Side-chain replacements in a minibinder against a Brevibacterium peptidase

The target is an ImmA/IrrE family metallo-endopeptidase from Brevibacterium: MSVFPHPWKALRELDTVAVSWRDDLPPPVHAVTNGRNIIWMAKNLLQVERRCALQHELIHLEYGDVCRQDSRTEAQVRQITAERLIPTRLLFRAWKAALSIEEWAESLWVTPAVLHDRLDNLSPDEQRTVEQLKASARERGAD

The starting design is a 65-residue minibinder: MEIQELGNQNLYVSMPGKEELRDKVKEVMYEAKKTGDLIKEIEKLDEKDQEFAYRLLKIIAEDEQ

At the site, a binder strand pairs with target residues His30 to Thr33, while a binder helix lies across the target's Pro26, Val29, Val32 and Trp40. However plausible, all structures and binding effects here are computed, not measured. Each trial alters the incumbent, the best binder so far, and is compared with it.

Suppose valine 13 to leucine, phenylalanine 52 to glycine and glutamate 64 to arginine are introduced. What happens to binding? It likely weakens greatly. The variant cannot be placed reliably, so its contacts are unknown. Glycine cannot cover target Pro26, Pro28 and Val29 as Phe52 does, and arginine cannot keep the salt bridge to target Arg36, but no single cause is isolated.

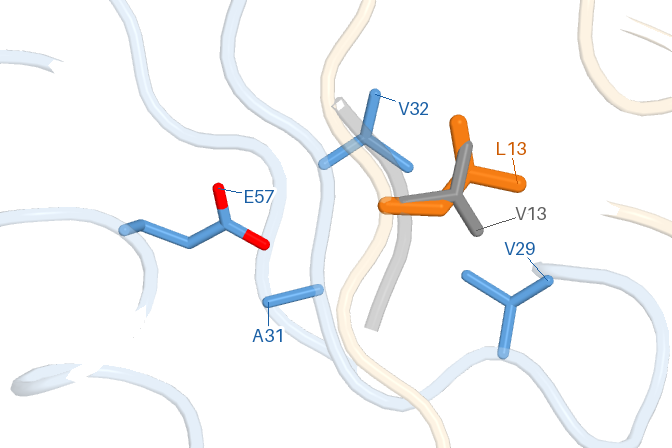
Valine 13 to leucine near target Val29 and Val32, with the old side chain gray, the new orange and target residues blue. The close-ups each come from a single predicted structure, whose polar contacts are dashed; some don't hold up in repeat predictions, and the text doesn't count them.

What's the predicted effect of methionine 15 to valine with leucine 56 to tyrosine? Strongly negative. Both original residues touch target Val29 and a nearby proline. No dependable complex emerges, perhaps because valine falls short or tyrosine crowds this nonpolar patch.

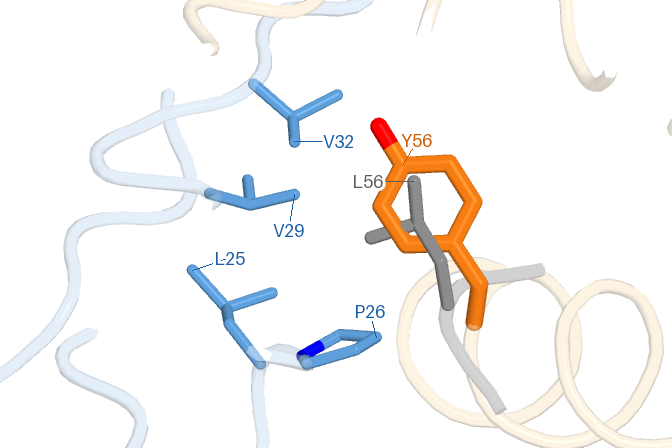
Leucine 56 to tyrosine near target Pro26 and Val29.

What do isoleucine 60 to phenylalanine and glutamate 64 to valine do to the interaction? They are predicted to loosen it greatly, leaving the binder's placement uncertain. Ile60 rests against target Val32 and Trp40, where a ring may not fit, and valine cannot make Glu64's polar bonds to target Asn34 and Arg36.

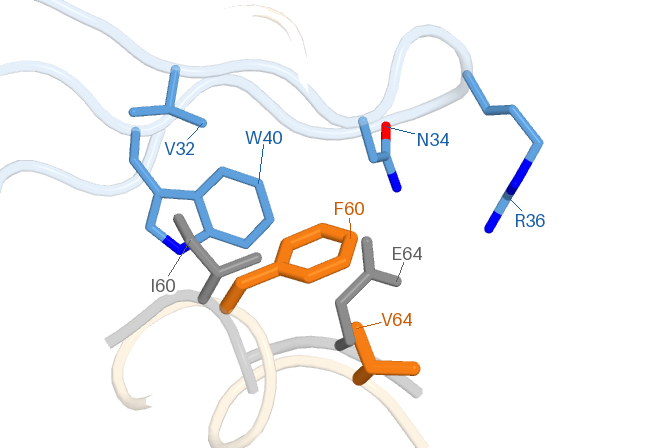
Isoleucine 60 to phenylalanine and glutamate 64 to valine near target Val32, Arg36 and Trp40.

If glutamine 9 to arginine and glutamate 62 to histidine are introduced, how does binding respond? It likely improves, and both replacements enter the incumbent. The contacts do not explain why: a hydrogen bond to target Arg36 gives way to neighboring positive charges, and a salt bridge to target Arg22 disappears, although binder Glu64 gains packing against target Asn34.

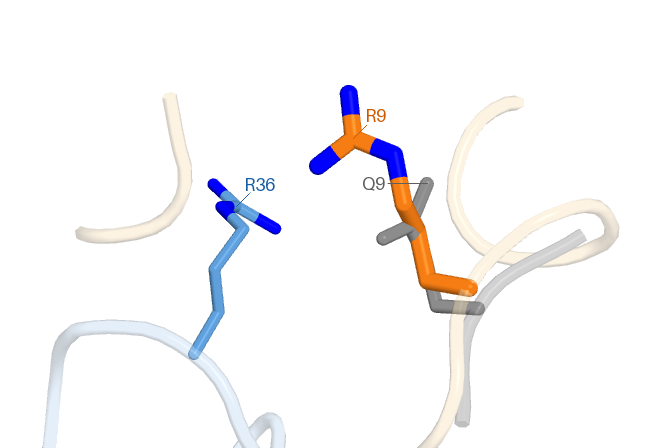
Glutamine 9 to arginine near target Arg36.

What's the predicted effect of tyrosine 30 to isoleucine? Neutral. Tyrosine makes no lasting contact, whereas isoleucine reaches target Gln69. However, binder Arg22 loses its packing against target Glu74, so the changes may cancel. The incumbent stays.

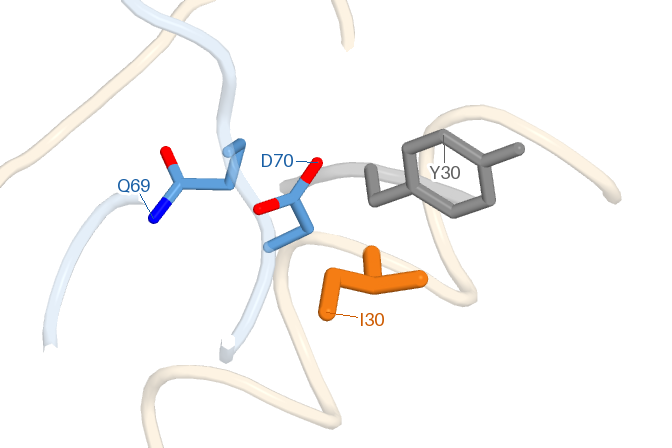
Tyrosine 30 to isoleucine near target Gln69 and Asp70.

What does serine 14 to histidine do to the interaction? It tightens the modelled interaction and is carried forward. Histidine keeps the backbone hydrogen bonds to target His30 and Ala31, still touches His56, and also reaches Ala53. Its ring probably fills space that serine leaves empty.

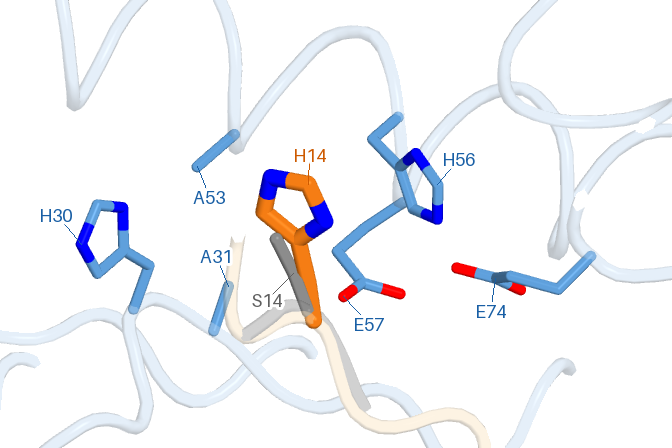
Serine 14 to histidine near target Ala31, Ala53 and His56.

Suppose the binder takes histidine 14 to leucine, proline 16 to asparagine and isoleucine 60 to leucine. What follows? Binding probably weakens greatly. All three positions keep their target partners, although binder Leu21 loses target Pro28. Losing proline's rigidity or isoleucine's shape may matter, but the trial cannot separate the replacements.

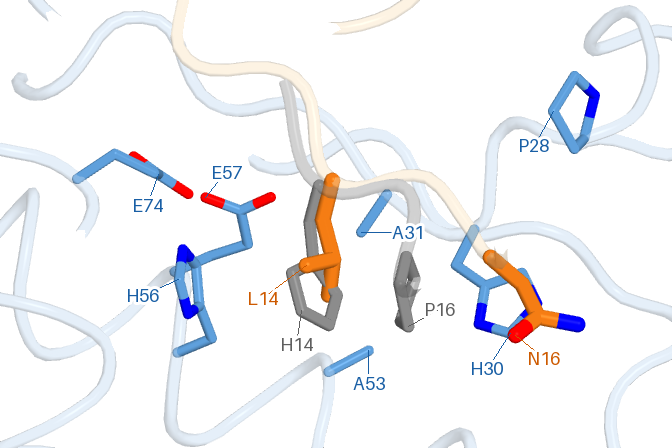
Histidine 14 to leucine and proline 16 to asparagine near target Pro28, His30 and His56.

What's the expected effect of asparagine 10 to proline? Neutral, so the incumbent stands. Either loop residue only grazes target Thr33 and Asn34, which suggests there is little to gain or lose.

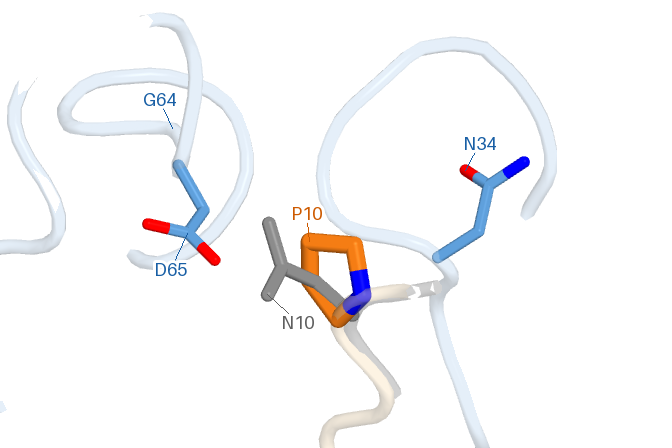
Asparagine 10 to proline near target Asn34 and Gly64.

What do lysine 26 to alanine and arginine 55 to glutamate do to the interaction? Nothing notable is predicted, and neither is kept. Position 26 stays marginal, while position 55 leans on target Pro26 with either charge, as one might expect beside an uncharged ring.

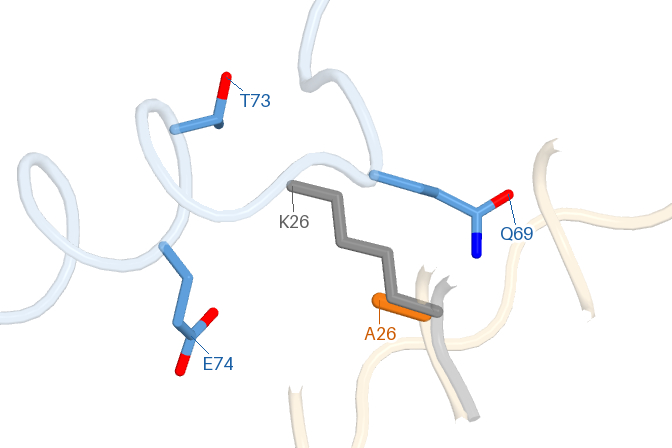
Lysine 26 to alanine near target Gln69 and Glu74.

Suppose arginine 9 to methionine is introduced. What happens to binding? It probably weakens, so arginine stays. Methionine removes the like-charge pairing with target Arg36 but only brushes Asn34 and Gln69, and binder Glu64 loses packing against target Asn34. Any benefit of arginine may be indirect.

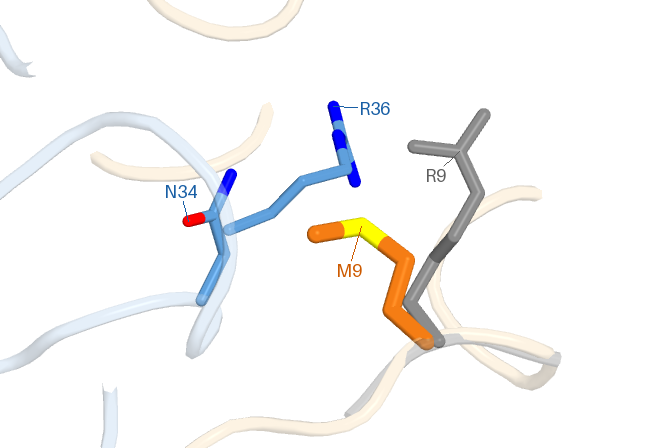
Arginine 9 to methionine near target Asn34 and Arg36.

What's the computed effect of histidine 14 to tyrosine? Neutral, and histidine remains. Tyrosine preserves the strand pairing and the contacts with target Ala31, Ala53 and His56, adding packing against His30. Either ring seems to serve.

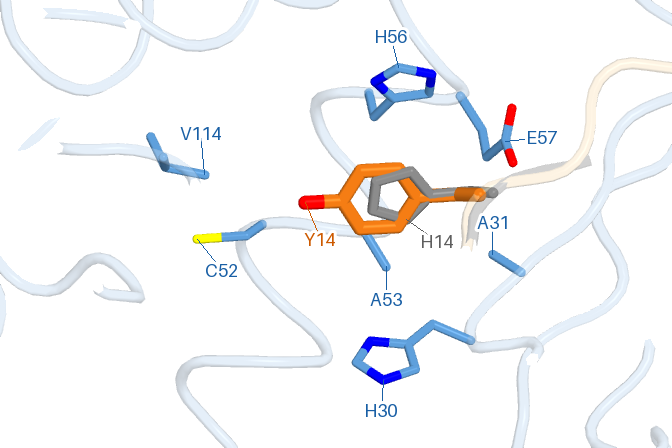
Histidine 14 to tyrosine near target His30, Ala53 and His56.

What do leucine 56 to valine and isoleucine 60 to leucine do to the interaction? They loosen it sharply in the prediction. Position 56 still meets target Pro26, and position 60 target Val32 and Trp40, so the contacts explain little. Exact length and branching may count for more than nonpolar character alone.

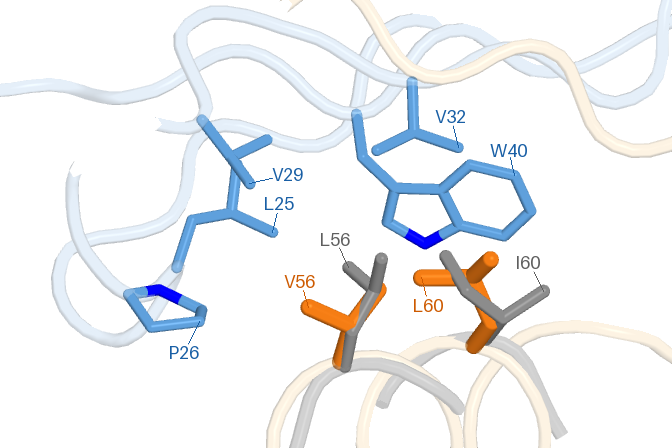
Leucine 56 to valine and isoleucine 60 to leucine near target Pro26, Val32 and Trp40.

If leucine 21 to phenylalanine is introduced, how does binding fare? It likely becomes much weaker. Leucine sits against target Pro28, while phenylalanine finds no stable partner, and binder Glu19 loses its salt bridge to target Arg78. The bulkier ring may shift its own helix.

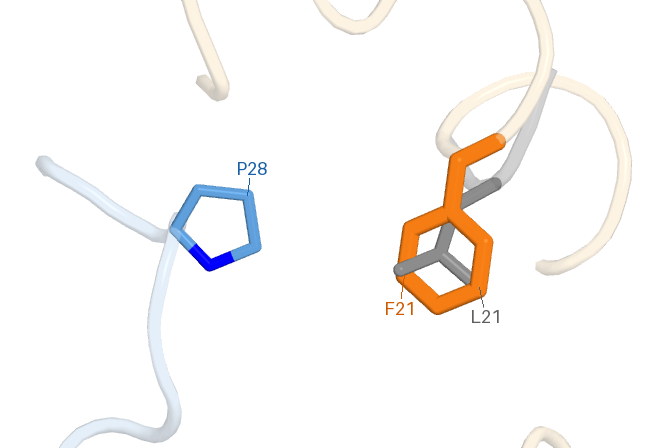
Leucine 21 to phenylalanine near target Pro28.

What's the predicted effect of leucine 56 to valine with isoleucine 59 to phenylalanine? Strongly negative. Val56 retains target Pro26, but Phe59 leaves target Arg22 for Val32 and Trp40, and binder Ile60 loses its contact with Val32. The ring may displace its neighbor, though Val56 also appears in an earlier large drop.

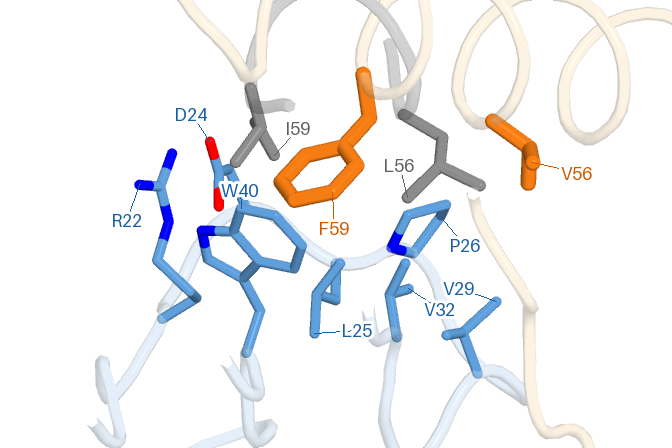
Leucine 56 to valine and isoleucine 59 to phenylalanine near target Pro26, Val32 and Trp40.

What do lysine 26 to alanine, isoleucine 59 to valine and glutamate 64 to leucine do to the interaction? They are predicted to tighten it, and all three join the incumbent. Ala26 settles against target Gln69, Val59 keeps target Asp24 and Leu25, and Leu64 gives up glutamate's polar bonds but stays on target Trp40. Binder Leu11 and Tyr12 gain hydrogen bonds to target Gln69 and Cys67, though these also form in variants that fare no better. Leucine may suit the aromatic surface, but no replacement earns the credit alone.

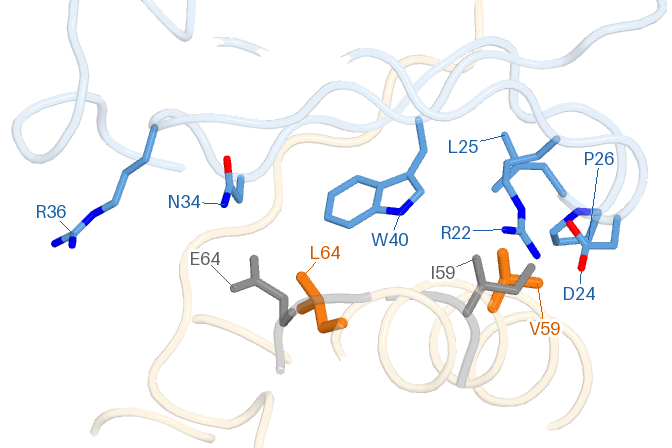
Isoleucine 59 to valine and glutamate 64 to leucine near target Asp24, Leu25 and Trp40.

Suppose asparagine 10 to proline is introduced into this incumbent. What happens to binding? Probably very little, and asparagine stays. Both residues merely skim target Thr33, Asn34 and Gln69, again suggesting a peripheral position.

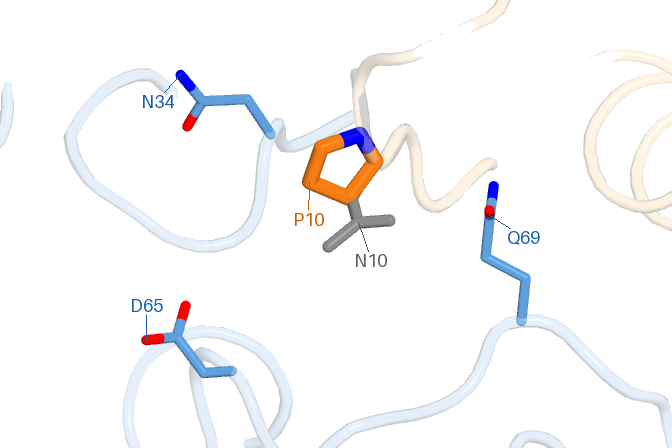
Asparagine 10 to proline near target Asn34, Asp65 and Gln69.

The best design overall carries Arg9, His14, Ala26, Val59, His62 and Leu64, and is predicted to bind far better than the start: MEIQELGNRNLYVHMPGKEELRDKVAEVMYEAKKTGDLIKEIEKLDEKDQEFAYRLLKVIAHDLQ

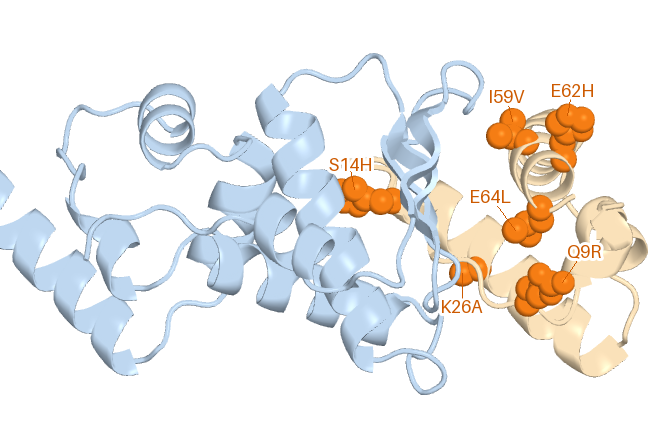
The whole final complex, with the target pale blue, the binder pale orange and side chains that differ from the start as orange spheres.

Against this target, the predictions favor a binder strand at positions 12 to 14 paired with the target's strand, with a ring at 14 reaching target Ala53 and His56. They favor keeping nonpolar Met15, Phe52 and Leu56 on the target's proline-rich loop, and Ile60 on target Val32 and Trp40. Binder Glu19 and Asp63 supply salt bridges to target Arg78 and Arg22. Arginine is preferred to methionine at 9, while Ala26, Val59 and Leu64 are supported only as a group.

The predictions disfavor phenylalanine at 21 and every tested combination that alters Leu56 or Ile60, even conservatively. They also caution against judging a design by its salt bridges, since two of the favored variants each give one up.